# Designing a minibinder against an Idiomarinaceae DUF3828 protein

A phenylalanine stands on a loop of the target, a DUF3828 domain-containing protein from Idiomarinaceae, with helices and strands making up the surface around it. A 65-residue minibinder is modelled against this site. Every structure and every effect on binding described here is computed, not measured.

Target sequence: MGHKTSQENQSKMHAALSFYYAIYREGDINKAKSFTTDRLAKLLTHYGSASAIQRYVLNRYFDSVEIEIDPTSFTQYLNRENEQRVTLVFQGTYNGEQVKDRRDIVLVREKEGWLVDQILDPRYRP

Starting binder: VTLSEVLASPGPRRVRDRDGNVRLVRGTARRDPRDPDLTIYTIWVQTPDGRWRRFRFTAPAPPRR

In silico complex, binder last:
């Protein structure tokens, strides 16, 4: 029988994908904020629109995009059980050209589930 | 290796983590029968002791061709 669990309701990977699709496909910052901590939500509110967030917070725009979780997100073992780094791979188009991107985020576990807390800078990836 | 490649593979795939360790990963994905915009993922990762850790979640997925 299906019970709702914290994994099913607010899994890390659900929050990560739903956050980015709210911004890039739906253009719905209120939905995006529902997957974030309060401090990230305040940052998103400051910019006010999905377009502004794409431009100034994410520094990446897509006309269309597919997003998947990089498998390294599943292999990480941490002493901290309430924090997870997730890598997402973006494959899409902008102005008729193919665009690929890779973005790391940090999720934290709160009372009701996992929420996106930080968007990490993509420029440095050794 | 991409997650799509892992999901398409008949057996586990080798994935290098951020610390340089190689882990075996396998998984399945199936469409949520109640919501065609959602996919149910089951991902298994082998721990160093040979056991398998399971991650199961439902999430939006890219369109399939």
């Amino acid at each position: 029988m299906g019970h709702k669990t914290s994994q099913e309701n607010q899994s890390k990977m659900h929050a990560a994908l739903s956050f980015y699709y709210a911004i890039y496909r739906e253009g719905d910052i209120n939905k995006a904020k529902s997957f974030t901590t309060d401090r990230l939500a305040k940052l998103l509110t400051h910019y006010g629109s999905a377009s502004a967030i794409q431009r100034y917070v994410l520094n990446r725009y897509f006309d269309s995009v597919e997003i998947e979780i990089d498998p390294t997100s599943f292999t990480q073992y941490l002493n901290r059980e309430n924090e997870q780094r997730v890598t997402l791979v973006f494959q899409g188009t902008y102005n008729g050209e193919q665009v690929k991107d890779r973005r790391d985020i940090v999720l934290v576990r709160e009372k009701e589930g996992w929420l996106v807390d930080q968007i990490l800078d993509p420029r440095y990836r050794p | 290796v991409t997650l799509s490649e892992v999901l398409a593979s008949p057996g586990p795939r080798r994935v290098r983590d951020r610390d340089g360790n190689v882990r075996l990963v396998r998984g399945t994905a199936r469409r949520d029968p109640r919501d065609p915009d959602l996919t149910i993922y089951t991902i298994w990762v082998q721990t160093p002791d040979g056991r398998w850790r399971r991650f199961r979640f439902t999430a939006p997925a890219p369109p399939r061709r």

That phenylalanine is target F74. At the start, binder L3, I43, V45, F55 and F57 surround it, while the backbone of binder L3 and S4 hydrogen-bonds to target E68. Each mutant is compared with the parent, meaning the best design so far. Swaps always refer to the binder.

## 1. V6I

What does V6I, in the binder's first helix, do?

Prediction: The modelled interaction gets weaker. Valine only grazes target P71, and isoleucine adds one carbon that might reach further. The mutant has no reliable pose, however, so contacts cannot explain the loss. Valine stays.

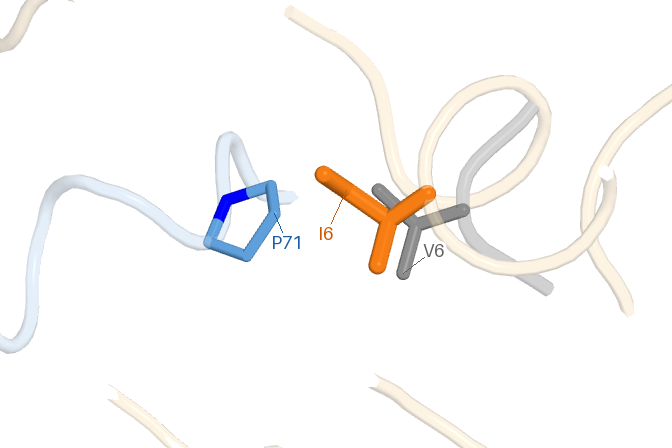
V6I beside target P71, with the old side chain gray, the new one orange and target residues blue. Throughout, dashed lines are the polar contacts of just the one model drawn; the description keeps to bonds found in a majority of the models.

## 2. F55H

How does F55H, in the fourth strand, compare with the parent?

Prediction: The calculation rates the two about equally. Both rings lie against target F74, though binder V15 loses touch with target T75. A smaller, more polar ring seems able to do the same job. The parent is unchanged.

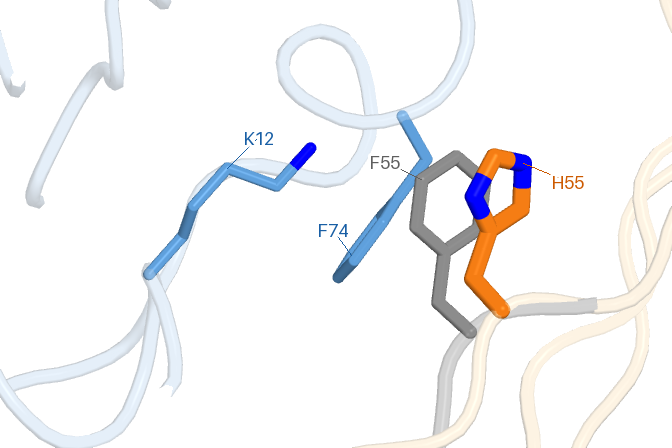
F55H with target K12 and F74.

## 3. P60L

What follows from P60L, at the end of the fourth strand?

Prediction: The swap is disfavored by the calculation. Proline rests against L17 and Y21 on a target helix, whereas the leucine mutant cannot be placed with confidence. Leucine is also hydrophobic, so proline's compact shape or its restraint of the backbone may be what matters. Proline stays.

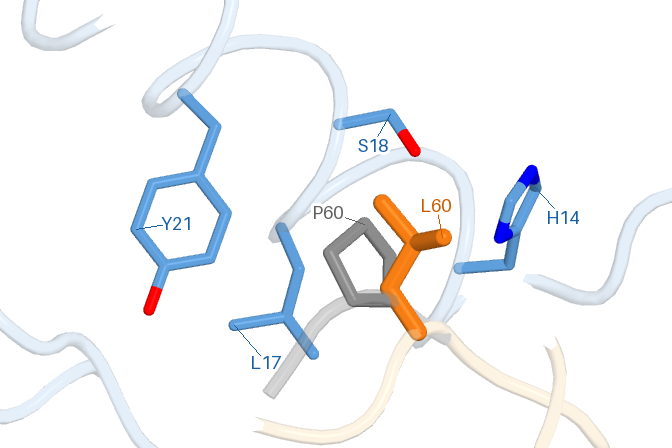
P60L with target H14, L17, S18 and Y21.

## 4. P62Y

What is the effect of P62Y, in the binder's tail?

Prediction: The modelled interaction hardly changes. Proline lies against target E66, while tyrosine merely brushes target E68. The larger ring apparently finds little to bury itself against on this acidic stretch, and the swap is not kept.

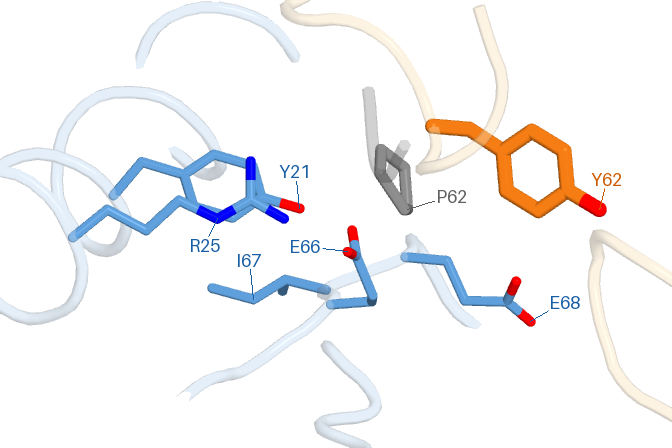
P62Y with target Y21, R25, E66, I67 and E68.

## 5. I43Y

How does the binder fare with I43Y, in the third strand?

Prediction: The modelled interaction weakens. Isoleucine is one of the side chains enclosing target F74, and with tyrosine no dependable pose emerges. A long ring tipped with a hydroxyl may be too much for this shared hydrophobic space. Isoleucine stays.

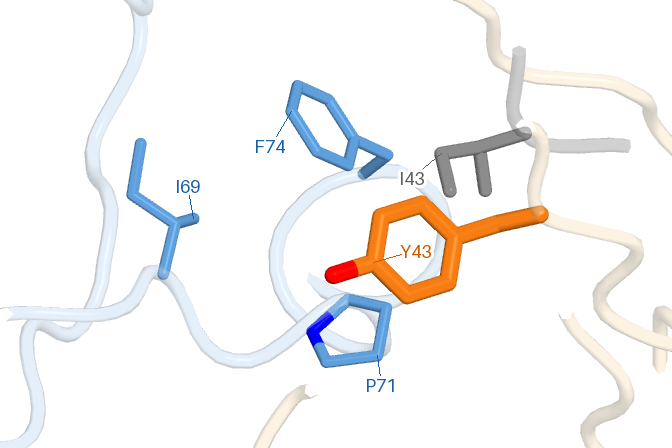
I43Y with target I69, P71 and F74.

## 6. D17Q

What happens with D17Q, in the first strand?

Prediction: The calculation strongly disfavors it. Aspartate makes only glancing contact with target T72 and T75. Glutamine removes the charge and lengthens the side chain, and the pose becomes uncertain. Such faint original contacts do not account for so large a loss. The parent stands.

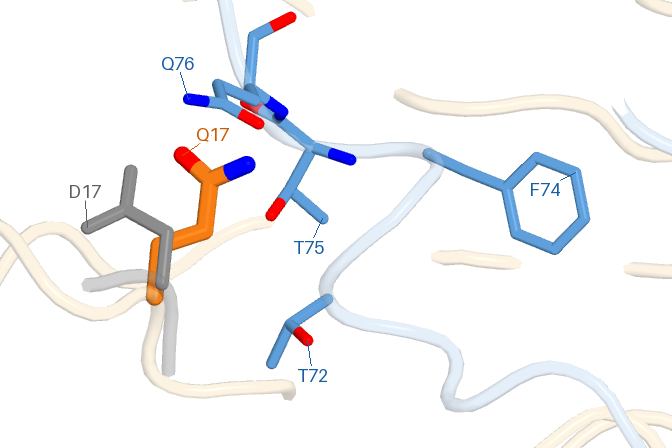
D17Q laid onto the parent's pose, with target T72, F74, T75 and Q76.

## 7. R53K, F55H, R56E and F57Y

What do R53K, F55H, R56E and F57Y, all in the fourth strand, do together?

Prediction: The modelled interaction gets stronger, and this mutant becomes the parent. Binder H55 keeps the contact with target F74, and binder Y57 keeps those with target M13, I69 and F74. Binder E56 lightly touches target N9 and Q10, where arginine had no steady partner. Binder K53 gives up arginine's faint contact with target Y77, and binder V15 and V45 both leave target T75.

The strand thus retains its rings while shedding positive charge. No single swap can take the credit: only F55H has been tried alone, and it made little difference.

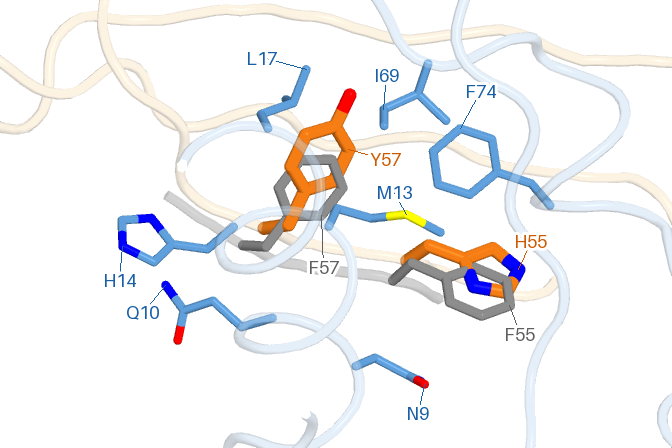
F57Y and F55H with target N9, Q10, M13, H14, L17, I69 and F74.

## 8. L38K

What comes of L38K, in the third strand?

Prediction: This mutant is disfavored by the calculation. Neither side chain touches the target steadily, and binder V45 even regains target T75, so the contacts leave the result unexplained. Leucine may help support the binder's own fold. It is retained.

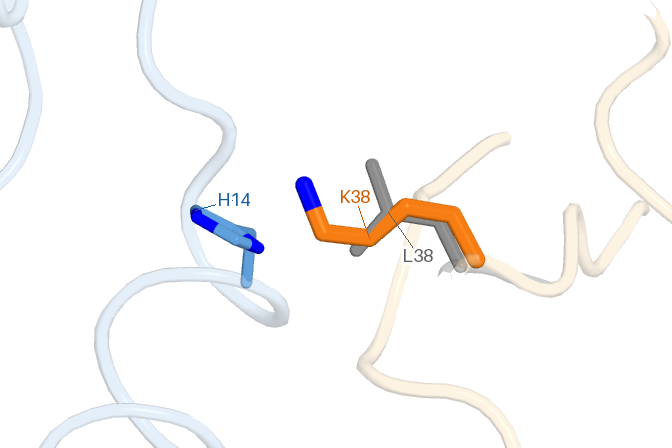
L38K with target H14.

## 9. Y57H

Where does Y57H, in the fourth strand, leave the design?

Prediction: The modelled interaction gets much weaker. Tyrosine spans target M13, I69 and F74, as phenylalanine did before it, but histidine yields no trustworthy pose. This hydrophobic patch probably needs a six-membered ring, histidine being smaller and more polar. Tyrosine stays.

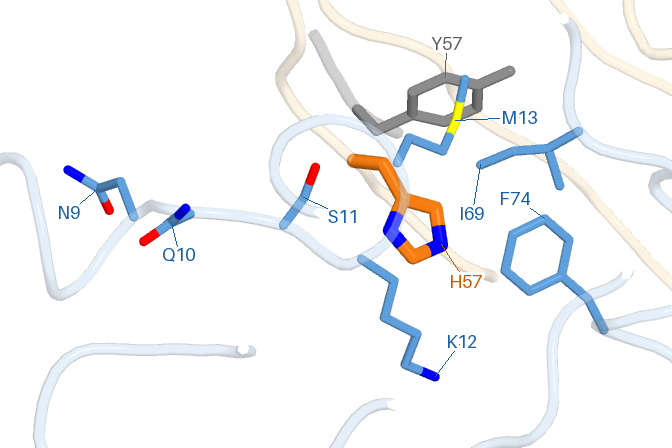
Y57H with target N9, Q10, S11, K12, M13, I69 and F74.

## 10. R23L

How does the calculation respond to R23L, in the second strand?

Prediction: The swap is heavily disfavored. Leucine keeps arginine's contact with target T75 and adds target Y77. Elsewhere, binder V25 meets target P71 and the backbone of binder T58 hydrogen-bonds to target Q10, but binder L3 and V15 both lose P71. The binder may have shifted into a poorer seat despite its new contacts. Arginine stays.

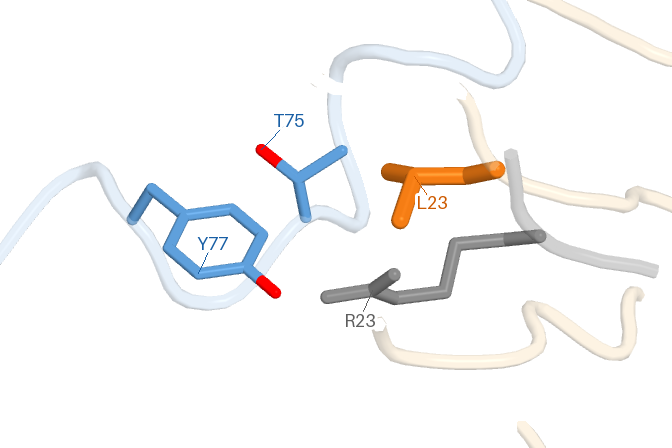
R23L with target T75 and Y77.

## 11. D17Y

What does D17Y, in the first strand, do?

Prediction: The calculation favors it, making this mutant the parent. Where aspartate only skimmed target T72 and T75, tyrosine lies against T72 and hydrogen-bonds to the backbone of target P71 and F74. Binder L3 also contacts F74, while binder V15 loses T72 and binder R23 loses T75.

Since glutamine fared poorly here in an earlier parent, removing the charge is unlikely to be enough. The gain plausibly comes from a rigid ring that covers the loop and carries a hydroxyl to its backbone.

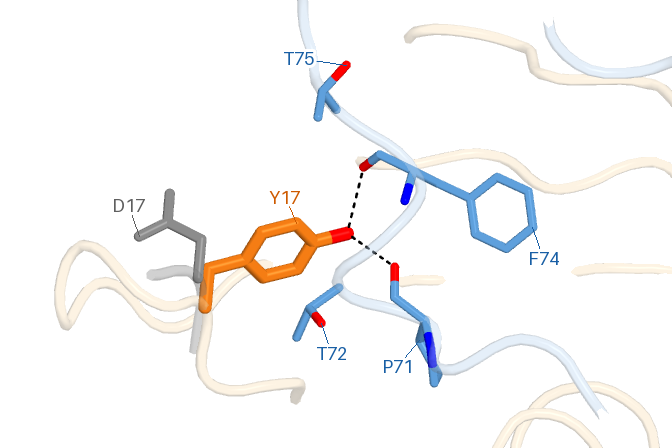
D17Y with target P71, T72, F74 and T75.

## 12. R26K

What is the result of R26K, in the second strand?

Prediction: The modelled interaction stays about level. Neither residue has a steady target partner, although binder L3 loses its contact with target F74. Exchanging one positive side chain for another away from the interface seems to matter little. The parent is unchanged.

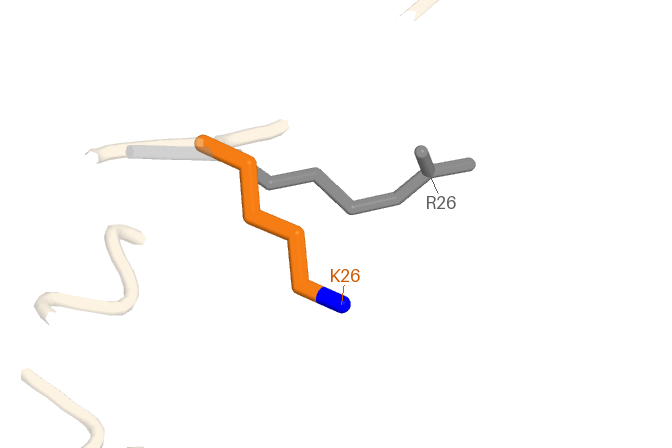
R26K, with no target residue close enough to be drawn.

## 13. S4Y, I43Y, E56L and P63Y

What happens when S4Y in the first helix, I43Y and E56L in the strands, and P63Y in the tail are combined?

Prediction: The modelled interaction weakens sharply. In the parent, binder S4 hydrogen-bonds to target E68 through both backbone and side chain, and binder E56 shares a backbone hydrogen bond with target Q10. Binder I43 meets target F74, and binder P63 meets target E66.

The mutant has no reliable pose, and three new tyrosines may crowd these contacts. I43Y was already disfavored alone, but the blame cannot be divided among the four. None is kept.

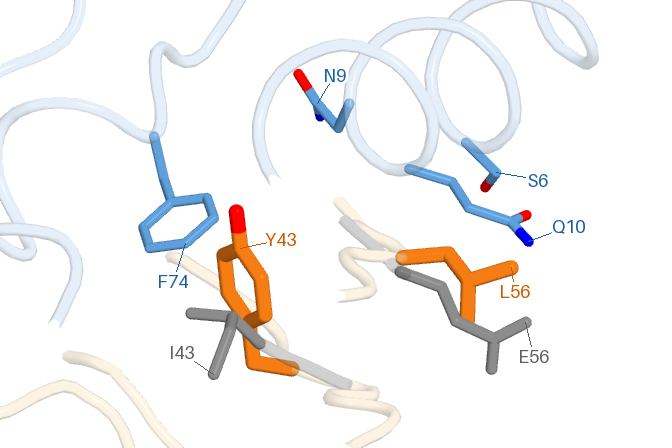
E56L and I43Y laid onto the parent's pose, with target S6, N9, Q10 and F74.

## 14. V6L

How does V6L, in the first helix, fare?

Prediction: It is strongly disfavored by the calculation. Valine still only grazes target P71, and the leucine mutant cannot be positioned with confidence. Leucine branches one carbon further out, which may fit poorly here, though no contacts show this. Valine stays.

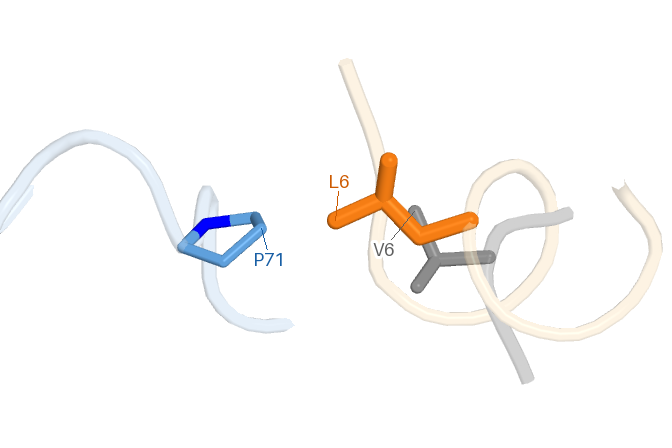
V6L beside target P71.

## 15. V6I

What does V6I do in the first helix of the current parent?

Prediction: The modelled interaction gets stronger, and the mutant becomes the parent. Isoleucine turns valine's glancing touch on target P71 into a full contact, and binder A59 gains target L17. Unlike leucine, it adds a carbon while keeping valine's branch next to the backbone.

The same swap was disfavored in mutant 1, so shape alone cannot be the reason. The intervening swaps may seat the binder so that the extra carbon becomes useful.

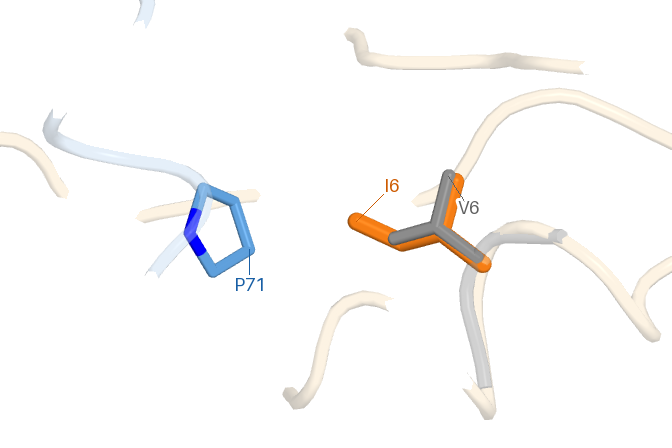
V6I beside target P71.

## 16. H55Y

What follows from H55Y, in the fourth strand?

Prediction: The modelled interaction gets weaker. In this parent, histidine both touches target F74 and hydrogen-bonds to target N9. Tyrosine keeps F74 and adds target T75 but loses the hydrogen bond. Binder V45 also loses F74, and binder T47 loses target Q76. Phenylalanine matched histidine in the starting design, so the cost may come from tyrosine's extra length or from the lost bond. Histidine stays.

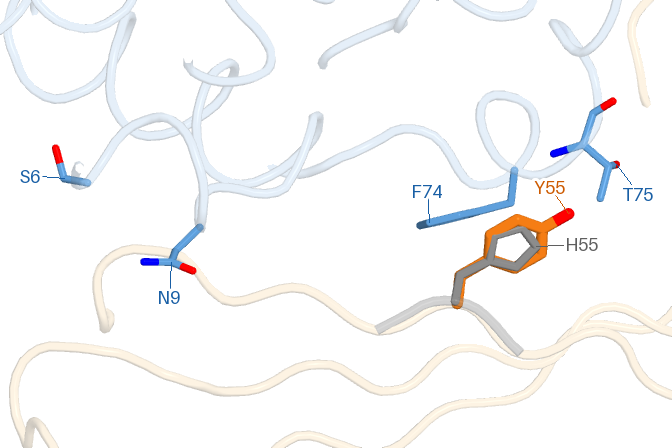
H55Y with target S6, N9, F74 and T75.

## What the target wants

The best design is mutant 15, which carries V6I, D17Y, R53K, F55H, R56E and F57Y. Its interface is confidently modelled, and its predicted interaction is much stronger than that of the starting binder.

Final binder: VTLSEILASPGPRRVRYRDGNVRLVRGTARRDPRDPDLTIYTIWVQTPDGRWKRHEYTAPAPPRR

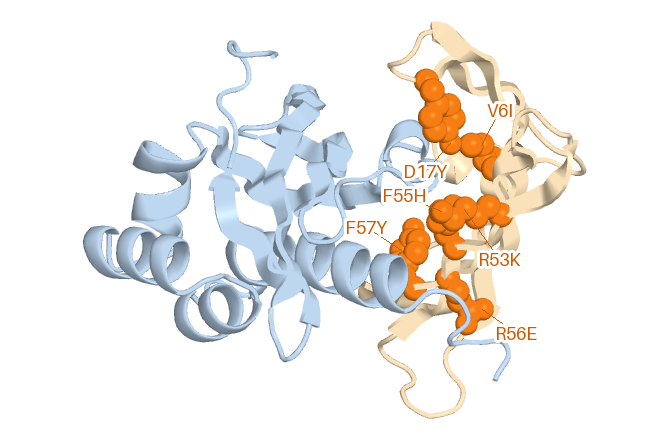
The final complex, with the target pale blue, the binder pale orange and the side chains that differ from the start as orange spheres.

The predictions favor a close-fitting cluster around target F74, formed by aliphatic binder L3, I43 and V45 and the rings at binder positions 17, 55 and 57. Position 57 suits tyrosine or phenylalanine over target M13 and I69. Position 17 suits tyrosine, which bonds to the loop backbone, and position 55 suits histidine, which reaches target N9. With these in place, isoleucine is favored at binder position 6, against target P71.

Around this core, the favored design keeps hydrogen bonds from binder L3 and S4 to target E68, from binder E56 to target Q10 and from binder T58 to target H14, along with binder P60 against target Y21.

The calculation argues against tyrosine at binder positions 43 and 55, histidine at 57, glutamine at 17, lysine at 38, and leucine at 6, 23 or 60. Extra bulk or extra contacts are no guarantee of a predicted gain, and a swap disfavored in one parent can be favored in another.